The binder in this study covers a largely hydrophobic surface, formed by helices and neighboring loops, on a peptidoglycan-binding domain-containing protein from Kitasatospora.

Target sequence: MRKPWALRAATLTAGAGAALALTVGSAGAATAPTTVKLGDTGPAVTCIQQALNYSISSGLAVSGSYDQATADAVAKFQPLNHVFIKNSQLPATGIVDAATGDKLYQTVWYDFMLVNPGDNTGRRAWISGSCPTLIPRLPR

The starting design, an 85-residue minibinder: GIGSEIVTFKSGKEKLELKVEYDTETFEPVRYVARYSEDDGDFSDDDWKEAKNVTVSDKSGSNKVIITWEDEDGETFRKEFTDEN

Structure prediction before any mutation:
């Protein structure tokens, strides 16, 4: 099953909410957490919820609170095979580690760059904004 | 500047690599190159060829991805890959 194009209307508010990460004023110096999991809060959680809504149409509230619904969506996302991602099937832990965060990034990037570049303003804002630096990622 | 990323599609022995070059300030795609093998052969850098009019589509309710493109001579290619493990 491939991810549909559906976007939740709430994704627009998450973009504005991500502006709170700007409280630092420090240029992209924030260090991404090593994991994000049930009970965590903050802009990394907002980014994860947005990416899940883009990737699997999870219908999550983009709350910035990593609740059970968020953990369940992560666990559903992790074992999915994506033809365009090498070794894409991950353990269904419900915890966003670096590999999971990279998979979320690659899925949003793929949809924006290849599948629907003309009609993908939310995915473009996600990719070009702070989210790729705020979530756990594998080293570059 | 120009960034690039390689996307690999593989089903069985069939393999397609698509390299996307993009503007790192705007994130707009600027150039695509492709290399394809029907027998899972090793690729070399000389196997990259220009790919024009690249489209990638997922079919709703399907585990297939369809990629179409044209080479420099205008020949069209259409390849299907399935979401396998």
């Amino acid at each position: 099953m491939r991810k549909p194009w559906a976007l939740r209307a709430a994704t627009l508010t998450a973009g504005a909410g991500a502006a709170l990460a700007l409280t630092v004023g420090s240029a992209g110096a924030a260090t991404a957490p090593t994991t994000v999991k049930l009970g965590d809060t903050g802009p990394a959680v907002t980014c994860i919820q947005q990416a899940l809504n883009y990737s699997i149409s999870s219908g999550l509230a983009v709350s910035g609170s990593y609740d059970q619904a968020t953990a369940d969506a992560v666990a559903k996302f992790q074992p999915l095979n994506h033809v365009f991602i090498k070794n894409s099937q991950l353990p269904a832990t419900g915890i966003v580690d670096a590999a999971t965060g990279d998979k979320l990034y690659q899925t949003v990037w793929y949809d924006f760059m290849l599948v629907n570049p003309g009609d993908n303003t939310g995915r473009r804002a996600w990719i070009s904004g702070s989210c790729p630096t705020l979530i756990p990622r594998l080293p570059r | 500047g120009i960034g690039s990323e390689i996307v690999t599609f593989k089903s069985g022995k069939e393999k397609l690599e698509l390299k996307v070059e993009y503007d790192t300030e705007t994130f707009e795609p600027v150039r695509y190159v492709a290399r394809y093998s029907e027998d899972d052969g090793d690729f070399s850098d000389d196997d990259w060829k220009e790919a024009k009019n690249v489209t990638v589509s997922d079919k709703s309710g399907s585990n297939k991805v369809i990629i179409t493109w044209e080479d420099e001579d205008g020949e069209t290619f259409r390849k299907e890959f399935t979401d396998e493990n």

The binder's strands lie against the target's Val83, Phe84, Trp109, Tyr110, Met113 and Leu114. Its loops reach Asn81 on one side and Arg124, Ile127 and Ser128 on the other. All structures and outcomes here are computed predictions, not measurements. Each variant is built on, and compared with, the current lead, the best design up to that point.

## Variant 1: V65W

With V65W, computed binding goes down. The binder's Val65, on strand 5, only grazes the target's Tyr110, and with tryptophan there the binder cannot be placed reliably. The large indole ring may simply not fit. The starting design remains the lead.

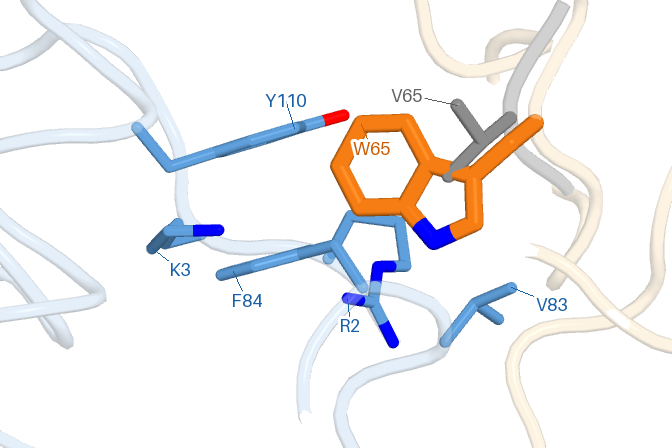
V65W overlaid on the earlier pose near the target's Val83, Phe84 and Tyr110, with the old side chain gray, the new one orange and target residues blue. These views use one predicted model apiece and draw its polar contacts as dashes; only those that persist from model to model count as bonds in the text.

## Variant 2: V56I

V56I is predicted to bind worse and is dropped. Val56, on the binder's strand 4, rests against the target's Tyr110 and Leu114. Isoleucine adds just one carbon, yet the binding mode becomes uncertain, which suggests little spare room here.

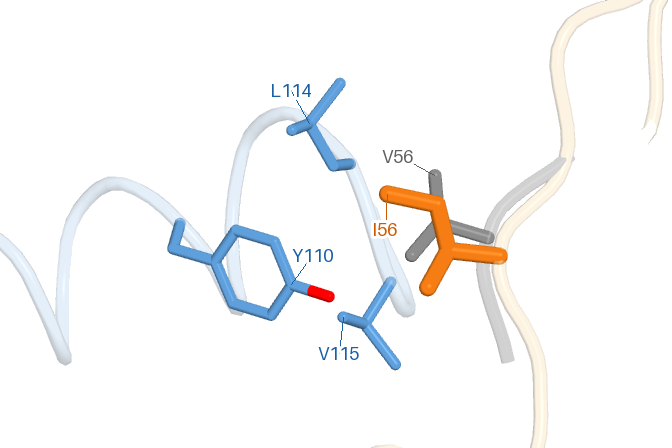
V56I overlaid on the earlier pose beside the target's Tyr110, Leu114 and Val115.

## Variant 3: T8R and F9M

Together, T8R and F9M leave computed binding about the same. On binder strand 1, Phe9 contacts the target's Val83, Phe84 and Tyr110, whereas Met9 keeps only Phe84. Arg8 loses the faint contacts of Thr8. The pose shifts, bringing binder Val65 against Phe84 and letting the backbone of binder Ser62 hydrogen-bond to the target's Asn81, so gains may offset losses. Neither substitution is kept.

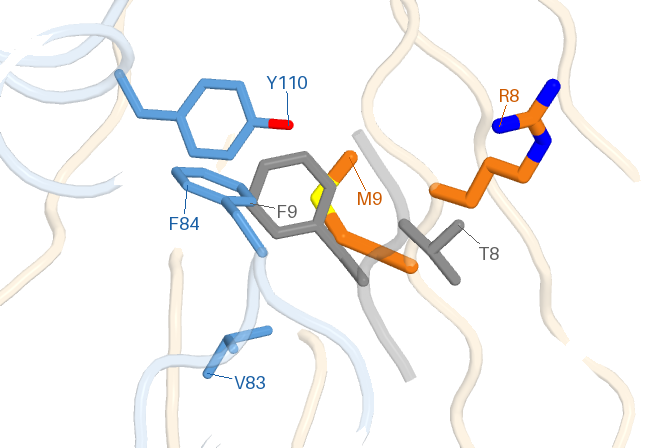
T8R and F9M near the target's Val83, Phe84 and Tyr110.

## Variant 4: F27Q and S62T

The modelled interface improves with F27Q and S62T, and this variant becomes the lead. In a binder loop, Gln27 keeps phenylalanine's contacts with the target's Ile127 and Ser128, and its amide adds a hydrogen bond to Trp109. Loop residue 62 has no lasting contact before or after. The pose also shifts, taking binder Leu18 and Val56 off the target's Leu114, so the gain cannot be assigned to the new bond alone.

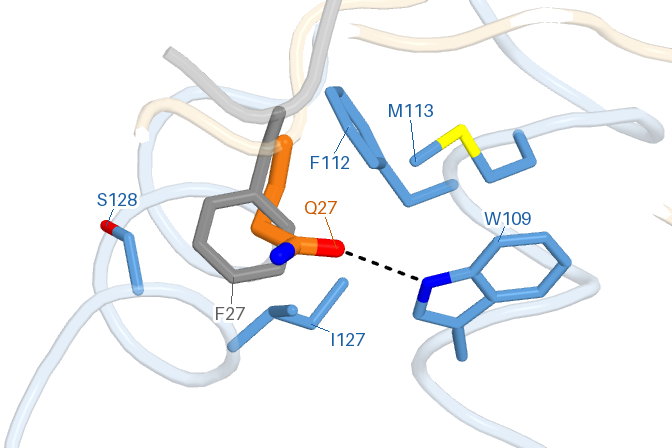
F27Q among the target's Trp109, Met113, Ile127 and Ser128.

## Variant 5: S60I and F77Q

Combining S60I with F77Q makes computed binding go up, and both are carried forward. The binder's Ser60 has no stable partner, but Ile60 reaches from its loop to the target's Phe77, Leu80 and His82, a patch suited to a nonpolar side chain. As the pose shifts, the backbones of binder Gly61 and Thr62 hydrogen-bond to the target's Asn81, and binder Val56 regains Leu114. The binder's own residue 77, on strand 6, stays off the interface, making Ile60 the likelier contributor.

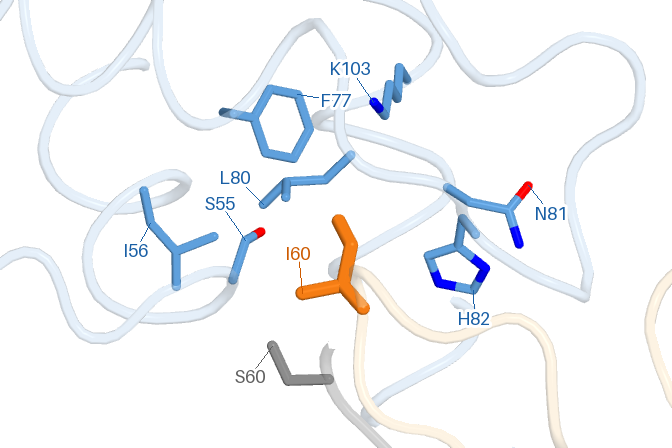
S60I beside the target's Phe77, Leu80, Asn81 and His82, with the old binder overlaid on the new pose.

## Variant 6: I60A and D83S

The variant carrying I60A and D83S scores below the current lead and is set aside. Alanine appears too short to reach the target's Phe77, Leu80 and His82, and the backbone bonds from binder residues 61 and 62 to Asn81 disappear. In another binder loop, Ser83 still touches the target's Val83 but lacks aspartate's hydrogen bond to Asn81. Either substitution could contribute.

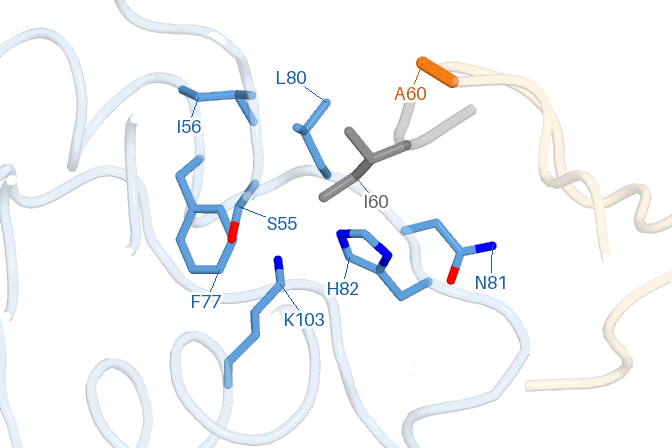
I60A near the target's Phe77, Leu80, Asn81 and His82.

## Variant 7: Q27F and T62S

Reverting with Q27F and T62S makes no clear difference to predicted binding. Binder Phe27 trades the hydrogen bond to the target's Trp109 for nonpolar contact with Trp109 and Met113, while retaining Ile127 and Ser128. Ser62 keeps the backbone bond to Asn81. In this setting, polar and aromatic solutions at position 27 seem comparable. The lead retains Gln27 and Thr62.

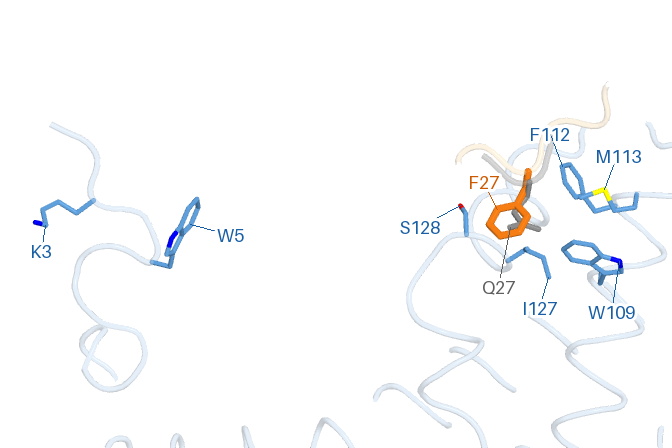
Q27F beside the target's Trp109, Met113, Ile127 and Ser128.

## Variant 8: T24F and T62Q

With T24F and T62Q, the score holds roughly level, and the lead is unchanged. Binder loop residue 24 makes no lasting target contact in either form. Gln62 bonds to the target's Asn81 just as Thr62 does, through the backbone, which may explain why this position accepts different side chains.

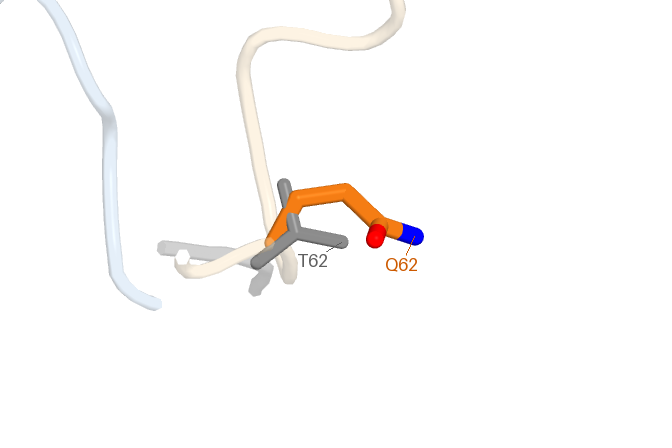
T62Q with the old binder overlaid on the new pose, and no target residue close enough to draw.

## Variant 9: D58A and D83N

The pair D58A and D83N is superior by the score and joins the lead. Both remove negative charges from binder loops next to the target's nonpolar Val83. Ala58 only brushes Val83 and Phe84, while Asn83 stays against Val83 without the hydrogen bond to Asn81. Binder Thr62 also loses its Asn81 bond, and binder Val7 gains contact with Leu114. The benefit may come from no longer holding charges against a greasy surface.

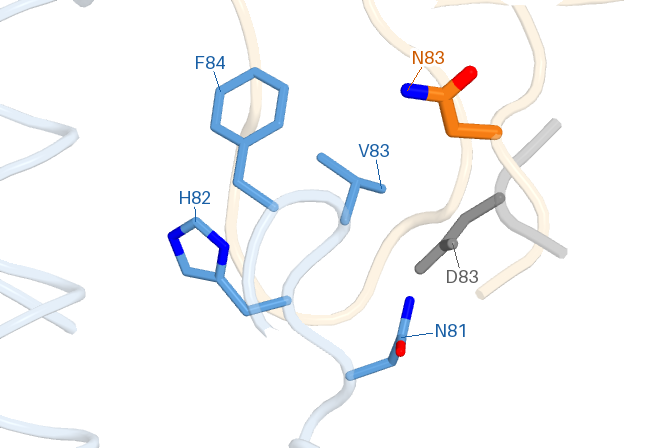
D83N near the target's Asn81, His82, Val83 and Phe84.

## Variant 10: G61Q

G61Q causes the modelled interface to deteriorate. The binder's Gly61 forms a backbone-to-backbone hydrogen bond with the target's Asn81, whereas Gln61 merely skims Leu80 and Asn81. Binder Asn63 loses its bond to Asn81 too, and binder Val56 loses its packing and backbone bond with Leu114. Glycine may permit a loop shape that glutamine cannot easily adopt, and it stays.

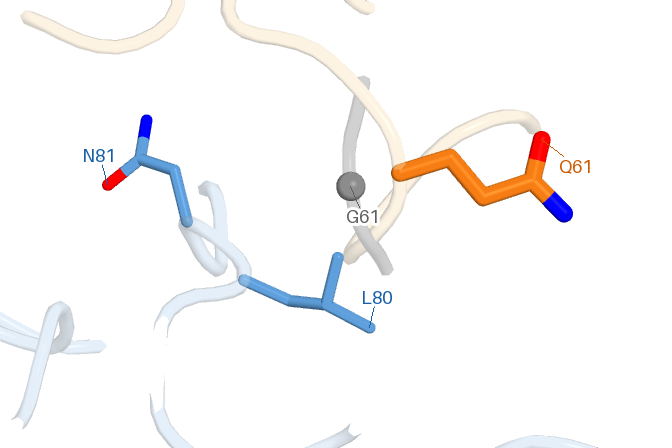
G61Q next to the target's Leu80 and Asn81.

## Variant 11: T55S

T55S is predicted to bind better and becomes the current lead. On binder strand 4, Thr55 lies against the target's Asn116, while the smaller serine only lightly touches Leu114 and Val115. Binder Val20 also loses contact with Leu114. These contacts do not explain the gain.

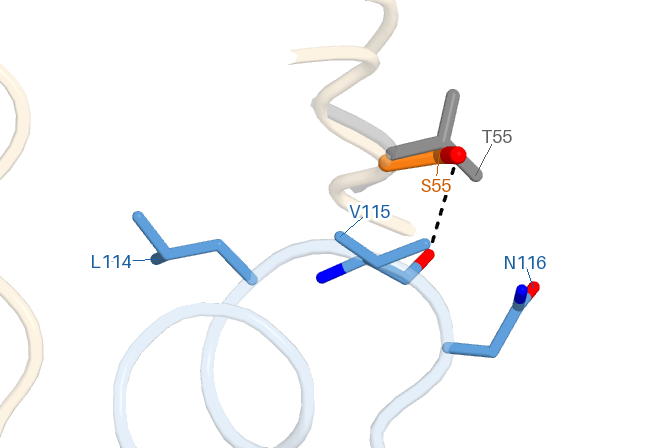
T55S beside the target's Leu114, Val115 and Asn116.

## Variant 12: T76K

Computed binding goes down with T76K, which is discarded. Neither residue engages the target from this position on binder strand 6. Threonine favors strands more than lysine does, so an effect on the binder's fold is possible, but the contacts offer no explanation.

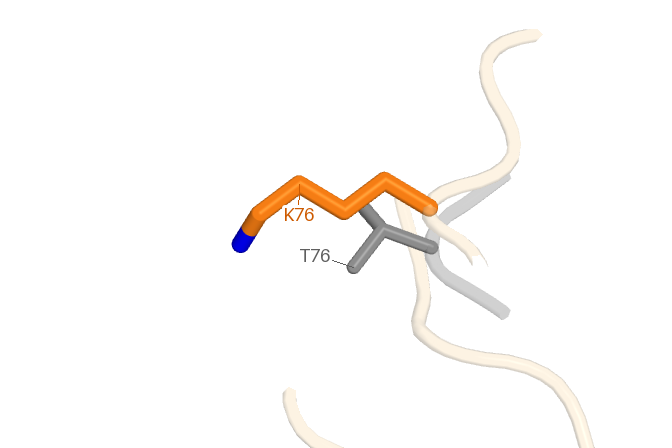
T76K, with no target residue close enough to draw.

## Variant 13: A34V

A34V scores above the current lead and is adopted. Position 34, on binder strand 3, has no persistent target contact with either side chain. Valine suits strands and might steady the binder's sheet, though that is only an inference.

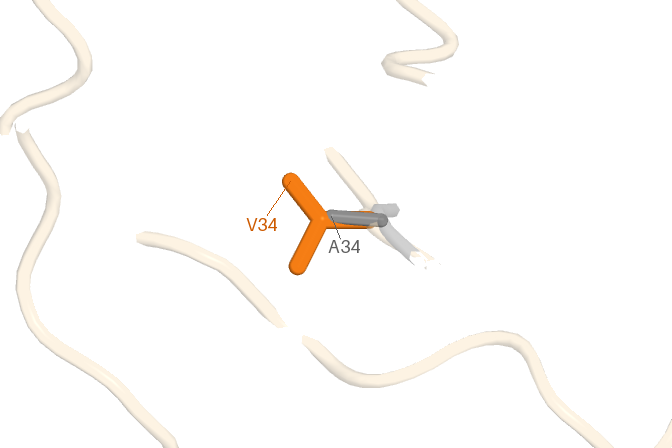
A34V, with no target residue near enough to be shown.

## Variant 14: I60S and N63S

With I60S and N63S, predicted binding is far worse, and both are rejected. Binder Ser60 keeps the target's Leu80 but gives up Phe77 and His82. In the same loop, Ser63 loses asparagine's hydrogen bond to the target's Asn81. The loop thus sheds nonpolar and polar contacts together, and their shares in the drop cannot be separated.

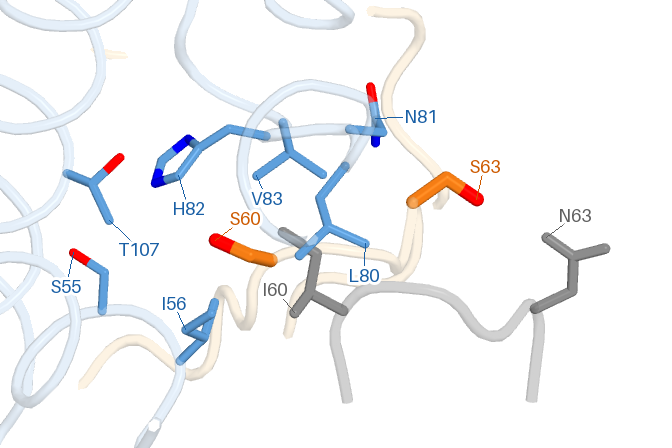
I60S and N63S near the target's Leu80, Asn81, His82 and Val83.

## Variant 15: P29S and V65I

P29S with V65I is inferior by the score, so the lead stands. The ring of the binder's Pro29 sits against the target's Phe112 and Met113, while serine retains only a glancing contact with Met113. Binder Ile65 adds the target's Phe84 to its contact with Val83. Losing proline's packing and loop rigidity may outweigh that addition, or extra bulk at position 65 may itself be unwelcome.

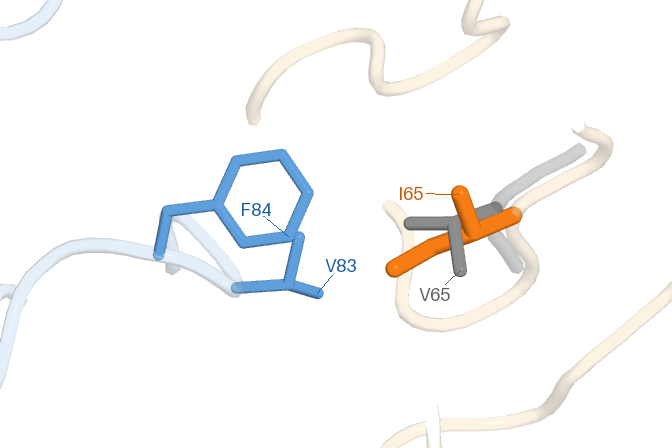
V65I beside the target's Val83 and Phe84.

## Variant 16: L18Q and V56A

For L18Q and V56A, the modelled interface improves, and both enter the lead. Residue 18, on binder strand 2, remains at the fringe of the interface. Ala56 keeps the target's Phe84, but its other contact and its backbone hydrogen bond move from Leu114 to Val115. Binder Tyr32 now meets Leu114, and Thr62 replaces Asn63 in bonding to the target's Asn81. A smaller residue 56 may let the strand settle more comfortably, consistent with V56I, although L18Q could contribute.

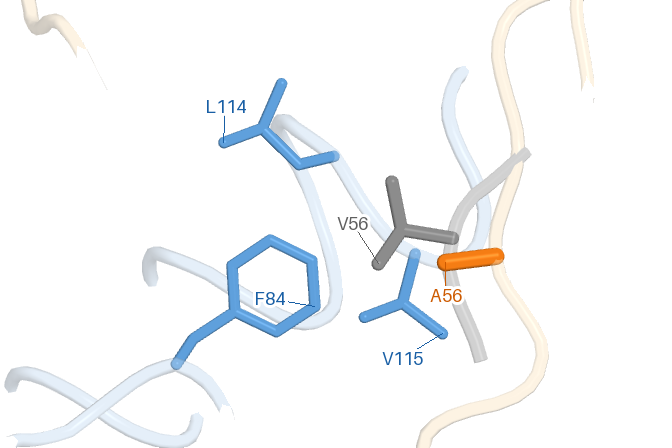
V56A near the target's Phe84, Leu114 and Val115, with the old binder overlaid on the new pose.

## Variant 17: V7D

V7D sends computed binding sharply down and is not kept. Val7, on binder strand 1, nestles against the target's Phe84 and Tyr110. Aspartate hydrogen-bonds to Tyr110 but loses Phe84, while binder Val20 leaves Leu114 and Ala56 slips from Val115 back to Leu114. The new bond probably cannot repay the cost of putting a charge among aromatic rings.

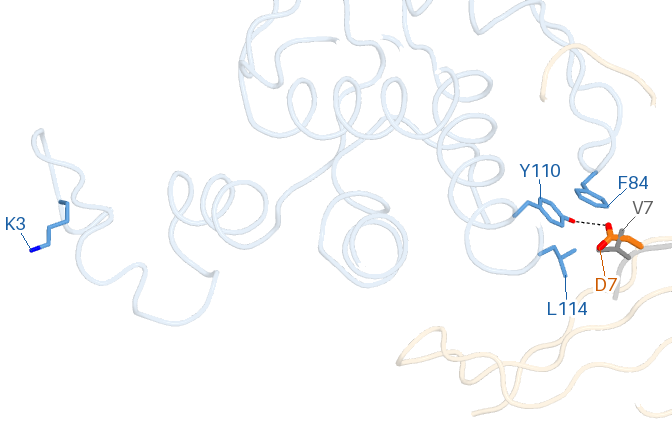
V7D beside the target's Phe84, Tyr110 and Leu114.

## Variant 18: E25I and I60T

A variant with E25I and I60T is predicted to bind worse, leaving the lead in place. Binder loop residue 25 only grazes the target's Ser128 either way. Binder Thr60 keeps the target's Ile56, Phe77 and Leu80 and hydrogen-bonds to the backbone of its Ser55, but loses His82. Although binder Asn63 also regains Asn81, these polar gains do not seem to replace isoleucine's larger nonpolar surface.

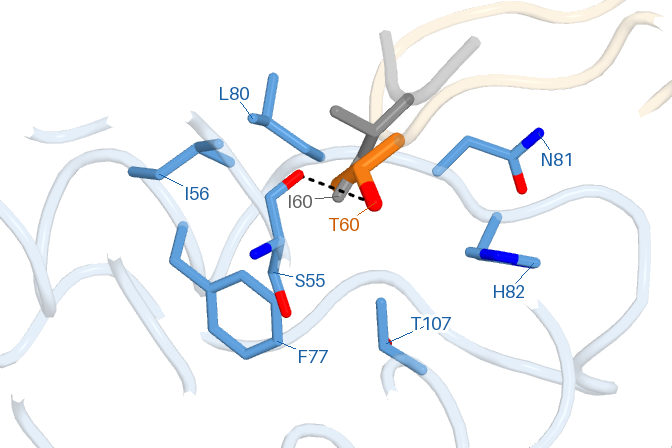
I60T among the target's Ser55, Ile56, Phe77, Leu80 and His82, with the old binder overlaid on the new pose.

## Variant 19: V20E and I67V

V20E together with I67V scores far below the current lead, and neither is retained. On binder strand 2, Val20 lies against the target's Trp109 and Leu114, while Ile67 on strand 5 has only slight contact with Phe84. The variant yields no trustworthy binding mode. A charge facing that hydrophobic patch is the likelier cause, though the two substitutions are not tested apart.

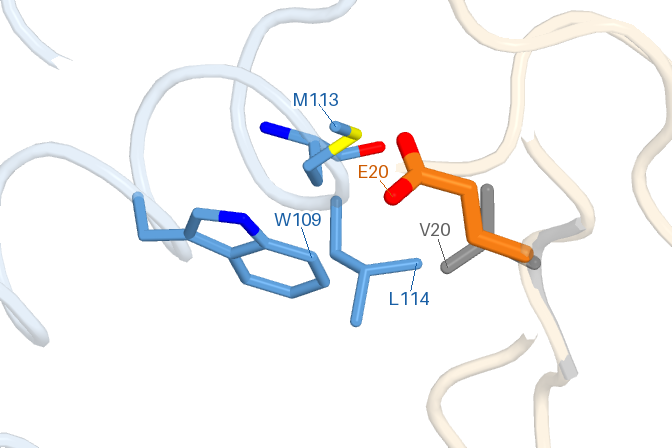
V20E overlaid on the earlier pose near the target's Trp109, Met113 and Leu114.

## What this target wants

The best design overall is variant 16, which carries L18Q, F27Q, A34V, T55S, V56A, D58A, S60I, S62T, F77Q and D83N. It is predicted to bind far better than the starting design, with a confidently modelled interface.

Final sequence: GIGSEIVTFKSGKEKLEQKVEYDTETQEPVRYVVRYSEDDGDFSDDDWKEAKNVSASAKIGTNKVIITWEDEDGETQRKEFTNEN

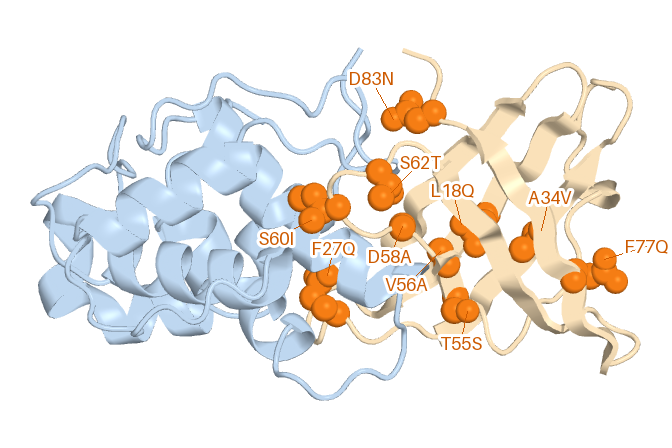
The final complex, with the target pale blue, the binder pale orange and side chains that differ from the start as orange spheres.

The predictions favor a nonpolar center, where the binder's Val7, Phe9, Val20, Tyr22 and Pro29 cover the target's Phe84, Trp109, Tyr110, Phe112, Met113 and Leu114. They also favor a sizeable hydrophobic residue at binder position 60, facing the target's Ile56, Phe77, Leu80 and His82. Isoleucine there accompanies better outcomes than alanine, serine or threonine, though always in paired substitutions.

Small residues are preferred elsewhere on the binder: alanine at 56, valine at 65 and glycine at 61, whose backbone bonds to the target's Asn81. Binder positions 27 and 62 appear more permissive. The best design also keeps a salt bridge from its Glu28 to the target's Arg124 and a hydrogen bond from its Tyr32 to the backbone of Met113, neither of which is tested by substitution.

The predictions argue against negative charges at binder positions 7 and 20, added bulk at 56, 61 and 65, and giving up hydrophobic packing at 7 or 60 in exchange for a hydrogen bond.